# Reshaping a minibinder for a head-to-tail stopper

The target is a head-to-tail stopper, a protein from the junction between a bacteriophage's head and tail. The site combines a nonpolar helical patch, a neighboring loop and strands bearing several positive charges.

Target sequence: MNAADAIAAAWFVWPVSVQRHAGEGPYEPAFDPAVTVLGKITTKRKLVKAADGSEVISEARVSMHVNTLTIPVGSLVTFPPEFGGRTAVVLAEQRHDDGNGLTPNFYSIDLT

The binder has 69 residues and meets this site with two helices.

Starting sequence: MSEEEYLYFKSSFEELHRNTVLLIEKKKKELKEDDSDLEDEIEEYEEMAVFMVKFFKRIERDYLRSQLQ

Backbone model:
Amino acid sequence: MNAADAIAAAWFVWPVSVQRHAGEGPYEPAFDPAVTVLGKITTKRKLVKAADGSEVISEARVSMHVNTLTIPVGSLVTFPPEFGGRTAVVLAEQRHDDGNGLTPNFYSIDLT
Amino acid sequence: MSEEEYLYFKSSFEELHRNTVLLIEKKKKELKEDDSDLEDEIEEYEEMAVFMVKFFKRIERDYLRSQLQ
């Protein structure tokens, strides 16, 4: 195991339950079945722009392995009990990849 | 772990940490007012860099203790 793998395994340790937004039904959005993703949870308030251009407050950020399958805006994330067990909505997502593997890379989402 | 494994891991870890510190410096030079996404990215890397040092110090301590037994 190399240093980057060792750091990632020790950094991204909190299980979150992710239901990826899959589309819109006639009365409510549709989601994929829940899957567990390991991440680092940061509780921090931040002003973000929603998809419709309105400004909303993000209450948390989750950072994950850079190869995490995209978690689209509108997806649901349920925190572990240590963080209140609440379900939040993805407001924004960013992938931080240097393309050469020389630094730690990560994927992050901002949540309600 | 063997001495060879330890020295390889130590070298790889020092390179990763050095590159992370350099990346932080580069991104801070690119930072402009009102770029909260870049600010969050820099903060994440800074926290990672601190964690890297603490993480390796525990490994080094445990390795050195194993050599005294």

All structures here are modelled, and every effect on binding is predicted from them rather than measured. Each step changes the reference, meaning the best design so far.

## 1. Y45D/F51Y

With Y45D/F51Y, predicted binding is weaker, so the starting design remains the reference. Binder Tyr45 lies against target Pro104 and Phe106, and binder Phe51 against target Ile7, Ala10 and Trp11. Both replacements add polarity at nonpolar contacts, a plausible cost, but the variant cannot be placed confidently.

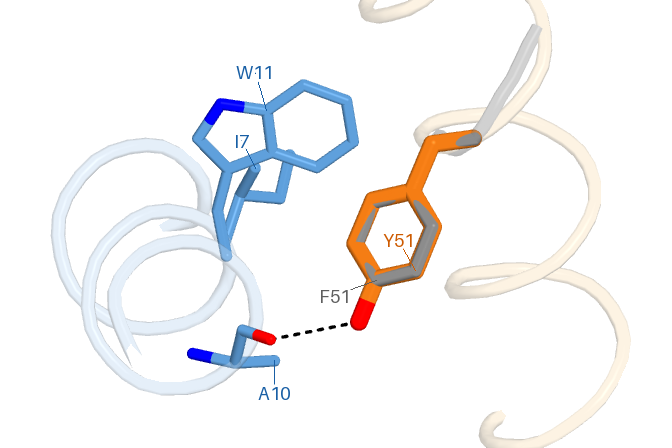
F51Y beside target Ile7, Ala10 and Trp11, with the old side chain gray, the new orange and target residues blue. The close-ups each come from a single predicted structure, whose polar contacts are dashed; the text follows the consensus of the predictions, so the two can differ.

## 2. S12I/D40E/E41I

S12I/D40E/E41I is less likely to bind, by the model, and is dropped. In the reference, binder Asp40 forms salt bridges with target Lys44, Lys46 and Arg61, while binder Glu41 hydrogen-bonds to target His96. The variant has no reliable pose, leaving the cause open.

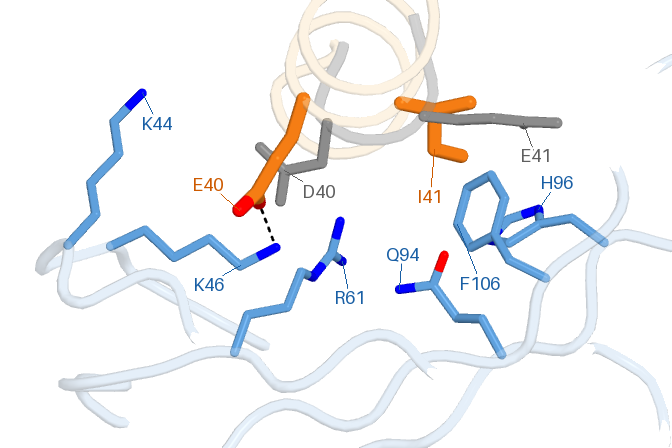
D40E/E41I near target Lys44, Lys46, Arg61, His96 and Phe106.

## 3. F13V/D37Q/D40L

F13V/D37Q/D40L leaves predicted binding about level and is not kept. The binder loses the salt bridges of Asp37 and Asp40, although Leu40 still rests against target Lys46 and Arg61. Removing repulsion from nearby target Asp110 may offset the loss. Binder Val13 only grazes target Ala3.

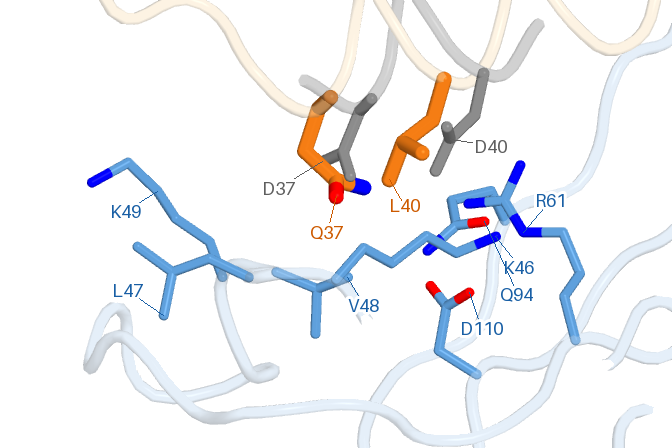
D37Q/D40L near target Lys46, Lys49, Arg61 and Asp110.

## 4. D34G

D34G makes little difference to predicted binding, and the reference stands. Neither residue at this binder loop position holds a steady contact with the target.

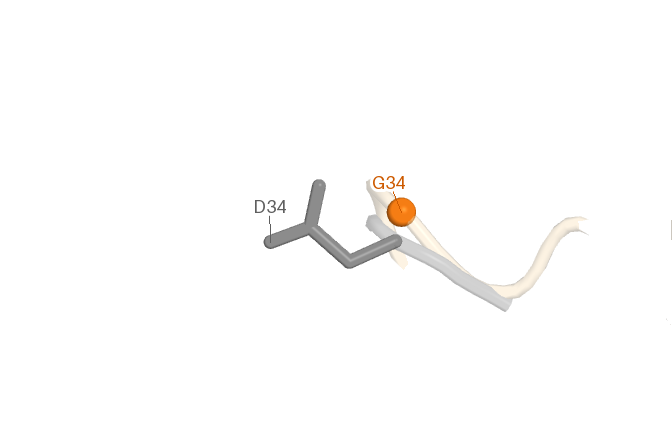
D34G, with no target residue close enough to draw.

## 5. E41K/Y45F/F55Q

E41K/Y45F/F55Q weakens predicted binding and is discarded. Binder Lys41 loses the glutamate's hydrogen bond to target His96, and binder Phe45 lacks the hydroxyl that bonded to the target's Pro104 backbone. Binder Gln55 puts a polar group against target Ile7 and Ala10. Any of these could contribute.

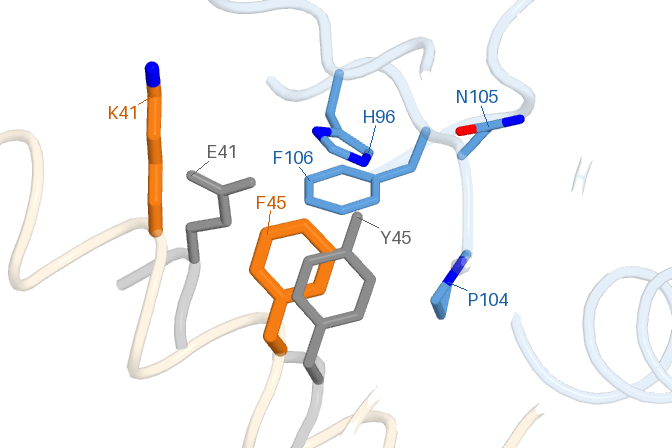
E41K/Y45F beside target His96, Pro104 and Phe106.

## 6. L16F

L16F strengthens predicted binding and becomes the reference. Binder Leu16 touches target Ala3, Ala4, Thr103 and Pro104; phenylalanine gives up Ala3 but adds target Ile7 and Leu102. The larger ring probably fills the space between the target's helix and loop more completely.

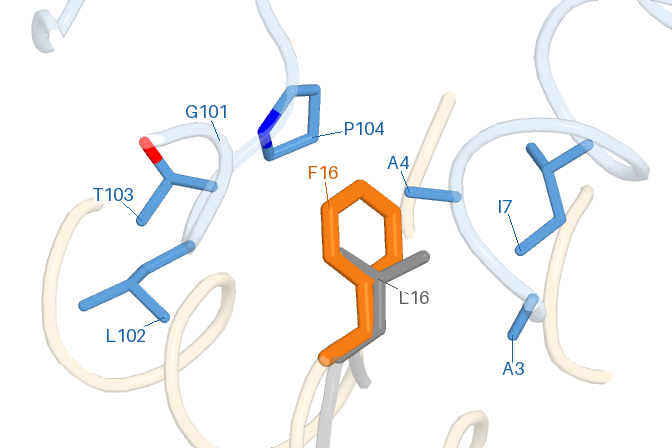
L16F among target Ala4, Ile7, Leu102, Thr103 and Pro104.

## 7. F16D/F51L

F16D/F51L is far less likely to bind, by the model, and is dropped. No dependable pose emerges. Aspartate would bring a charge into the largely nonpolar space that binder Phe16 fills, while binder Leu51 offers less surface to target Ile7, Ala10 and Trp11.

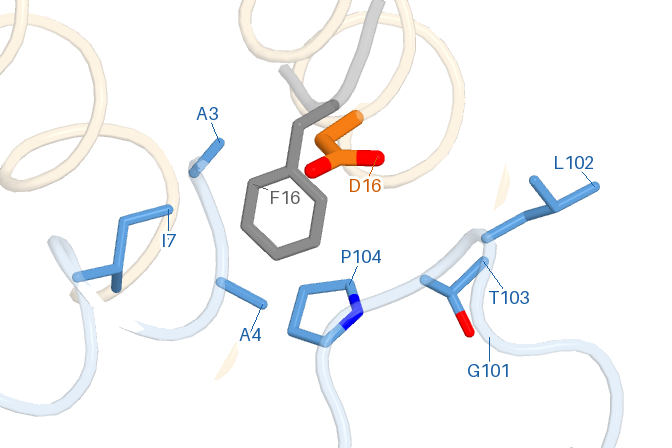
F16D among target Ala4, Ile7, Leu102 and Pro104.

## 8. N19Y

Predicted binding is essentially unchanged by N19Y, so the binder keeps Asn19. Tyrosine loses the hydrogen bond to the backbone of target Leu102 but still packs against that residue, suggesting the bond is replaceable.

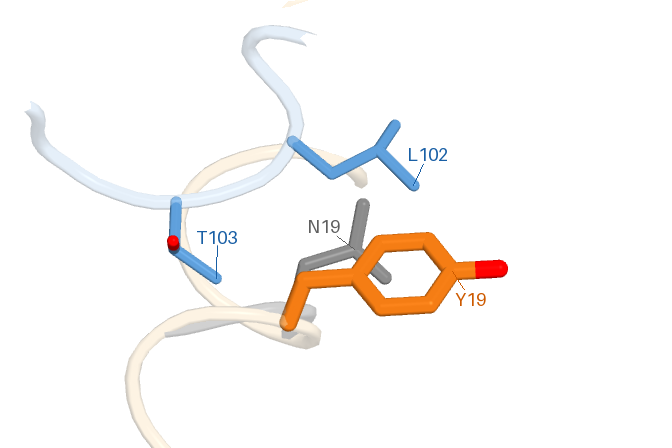
N19Y beside target Leu102 and Thr103.

## 9. F13M/T20S

After F13M/T20S, predicted binding is much weaker, and the reference holds. Binder Met13 packs against target Ala3 and Ile7, which Phe13 only brushes, and binder Ser20 still meets target Pro104. Binder Phe9 loses target Asn2 and Ala3, but the contacts do not clearly explain so large a drop.

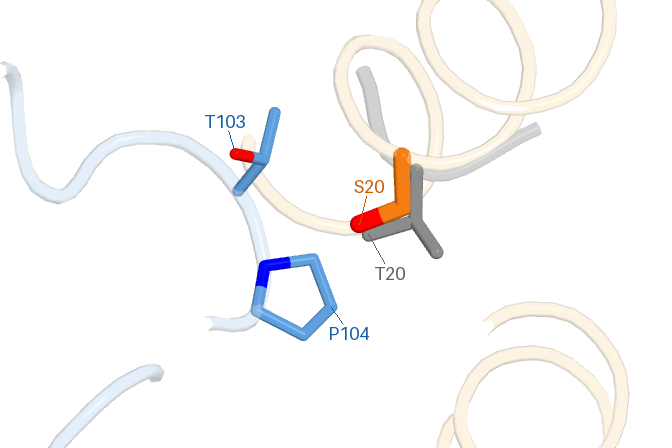
T20S beside target Thr103 and Pro104.

## 10. F51T

F51T makes predicted binding far weaker and is rejected. Binder Phe51 spans target Ile7, Ala10 and Trp11, whereas threonine reaches only Trp11. This single change suggests that the patch needs a large nonpolar partner.

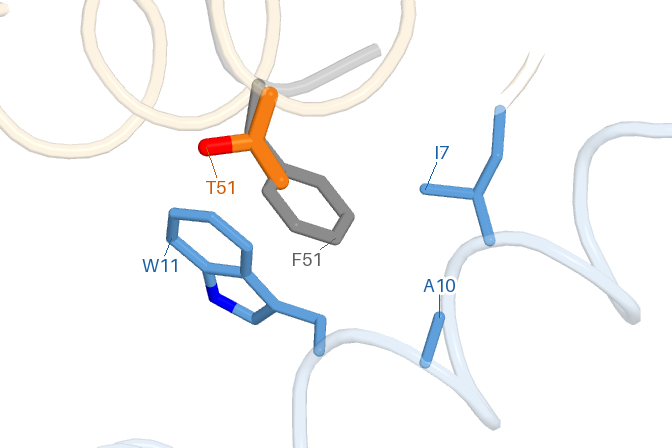
F51T facing target Ile7, Ala10 and Trp11.

## 11. E44P/E47K

By the model, E44P/E47K is much less likely to bind, so both glutamates stay. The variant loses binder Glu44's salt bridge to target Arg61 and hydrogen bond to target Ser63, plus binder Glu47's salt bridge to target Lys40. Proline may also distort the helix, and lysine faces a positive surface.

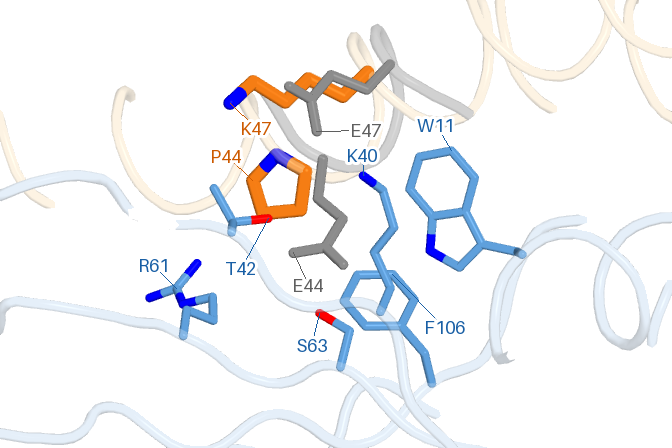
E44P/E47K near target Trp11, Lys40, Arg61 and Ser63.

## 12. F9M/F16Q/N19H

F9M/F16Q/N19H sharply weakens predicted binding and is set aside. Binder Met9 loses the ring's hold on target Asn2, Ala3 and Ala6, while binder Gln16 no longer reaches target Ile7, Thr103 or Pro104. Binder His19 loses a hydrogen bond too, but step 8 makes the missing rings likelier causes.

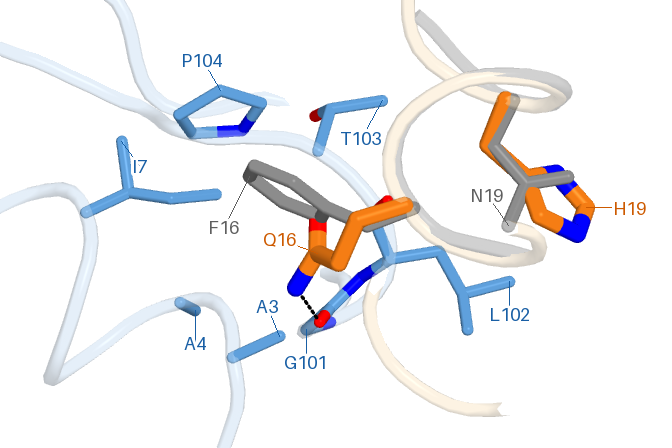
F16Q/N19H near target Ala4, Ile7, Leu102 and Pro104.

## 13. S12N/D37N/D40N

With S12N/D37N/D40N, predicted binding is stronger, and all three changes enter the reference. Binder Asn37 hydrogen-bonds to the backbone of target Lys49, where Asp37 had no lasting contact. Binder Asn40 trades a salt bridge with target Lys46 for a hydrogen bond to the target's Leu47 backbone. Binder Asn12 keeps serine's contacts. The new backbone bonds may explain the gain, though no change is tested alone.

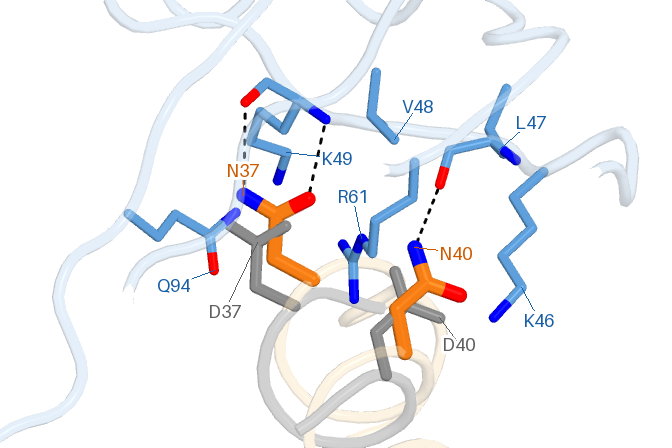
D37N/D40N along target Lys46, Leu47, Val48 and Lys49.

## 14. E43D

E43D is about as likely to bind as the reference, by the model, and is not adopted. Binder Glu43 pairs with target Lys44 and Lys46. The shorter aspartate keeps only the Lys46 bridge, which appears sufficient.

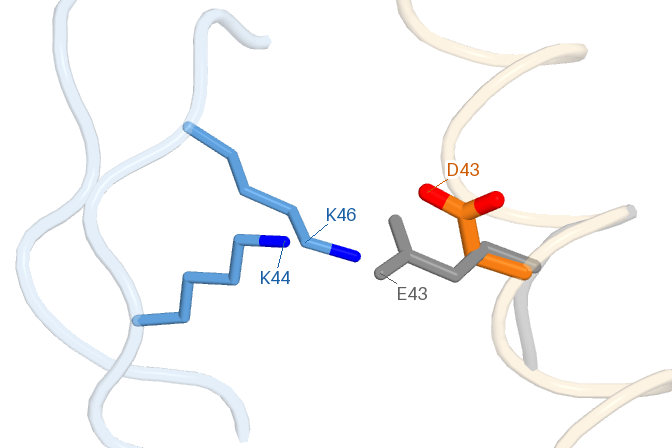
E43D beside target Lys44 and Lys46.

## 15. F16L/M48I

Predicted binding holds steady with F16L/M48I, leaving the reference in place. Binder Leu16 loses target Ile7, Leu102 and Pro104, while binder Ile48 picks up target Ile7 in place of Phe106. That may compensate for the missing ring.

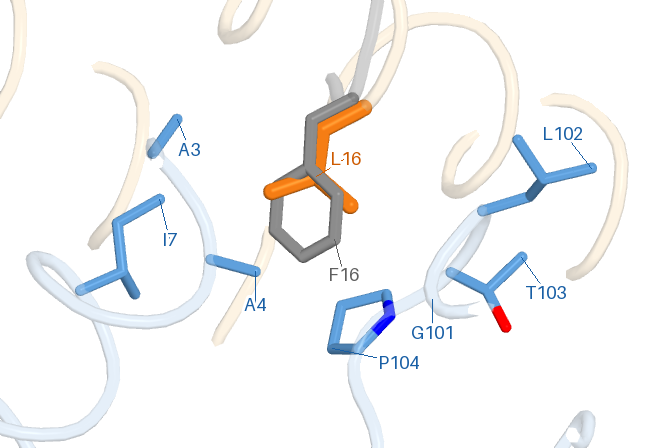
F16L among target Ala3, Ala4, Ile7 and Thr103.

## 16. S36H/Y45R

S36H/Y45R is more likely to bind, by the model, and becomes the reference. Binder His36 keeps serine's contact with target Leu47 and adds a hydrogen bond to target Glu55. Binder Arg45 lies against target Phe106 and bonds to the target's Pro104 backbone, as tyrosine did in the starting design. Either change, or both, could be responsible.

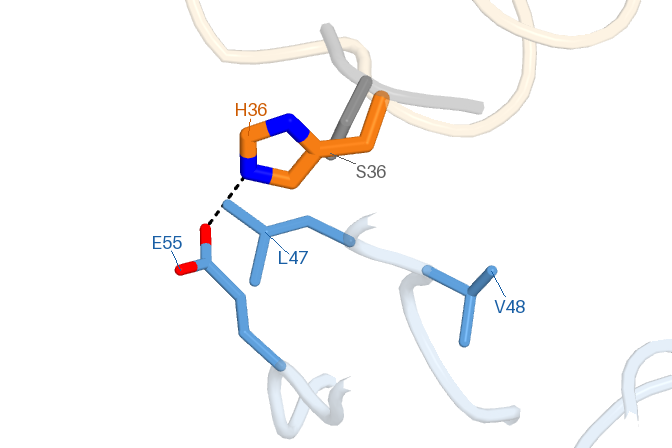
S36H beside target Leu47, Val48 and Glu55.

## 17. F16L/M48Q

F16L/M48Q gives much weaker predicted binding and is dropped. Binder Leu16 loses target Leu102, and binder Gln48 loses target Pro104. Since F16L is tolerated in step 15, a polar amide beside target Trp11 and Phe106 is the likelier problem, though the backgrounds differ.

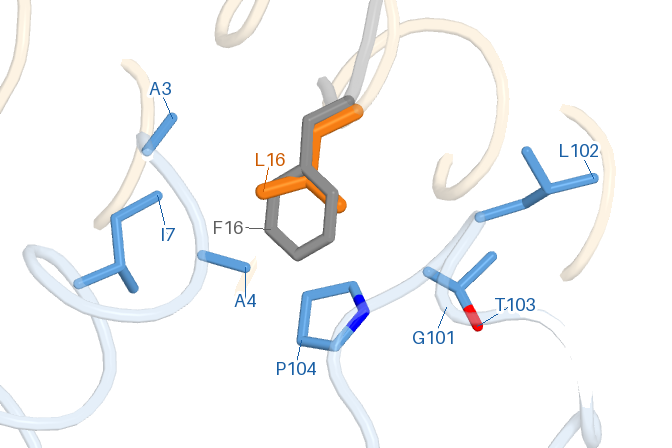
F16L near target Ala3, Ala4, Leu102 and Pro104.

## 18. M48I

M48I leaves predicted binding about the same, so the binder retains Met48. Both side chains contact target Trp11, Pro104 and Phe106, suggesting that nonpolar character matters more here than exact shape.

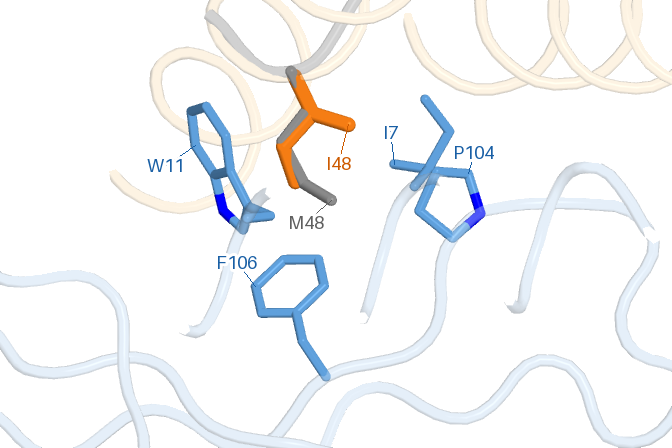
M48I among target Ile7, Trp11, Pro104 and Phe106.

## What this target wants

The best design comes from step 16 and carries S12N/L16F/S36H/D37N/D40N/Y45R. Its predicted binding is far stronger than the starting design's, and its interface is modelled with confidence.

Final sequence: MSEEEYLYFKSNFEEFHRNTVLLIEKKKKELKEDDHNLENEIEEREEMAVFMVKFFKRIERDYLRSQLQ

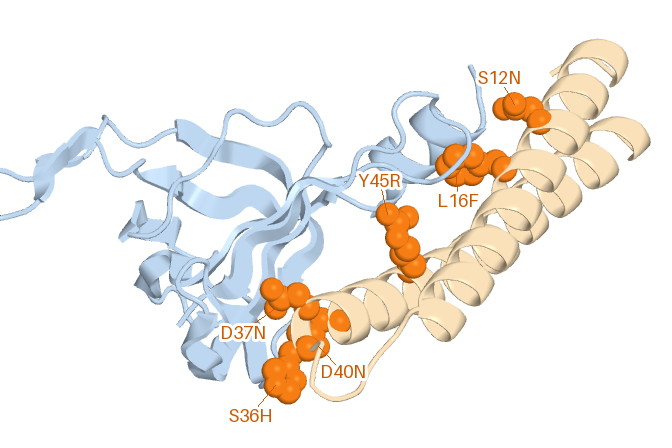
The final complex, with the target pale blue, the binder pale orange and side chains that differ from the start as orange spheres.

The predictions favor large nonpolar side chains over the target's helix and loop. The clearest cases are binder Phe51, against target Ile7, Ala10 and Trp11, and binder Phe16, between target Ala4 and Pro104. Binder position 48 accepts methionine or isoleucine. Binder Phe9 and Phe55 extend this surface, though neither is tested alone.

Around that core, the predictions favor polar partners. Binder Asn37, Asn40 and Arg45 bond to the target's backbone, binder His36 meets target Glu55, and binder Glu44 engages target Arg61 and Ser63. Support for these comes from combined changes. Binder positions 19, 34 and 43 each tolerate the single change tried.

The model disfavors a small polar residue at binder position 51. It also disfavors combinations that put polar or charged groups at binder positions 16 or 48, replace Glu41, or swap Glu44 and Glu47 for proline and lysine. F13M/T20S is also best avoided, although the reason for its predicted cost is unclear.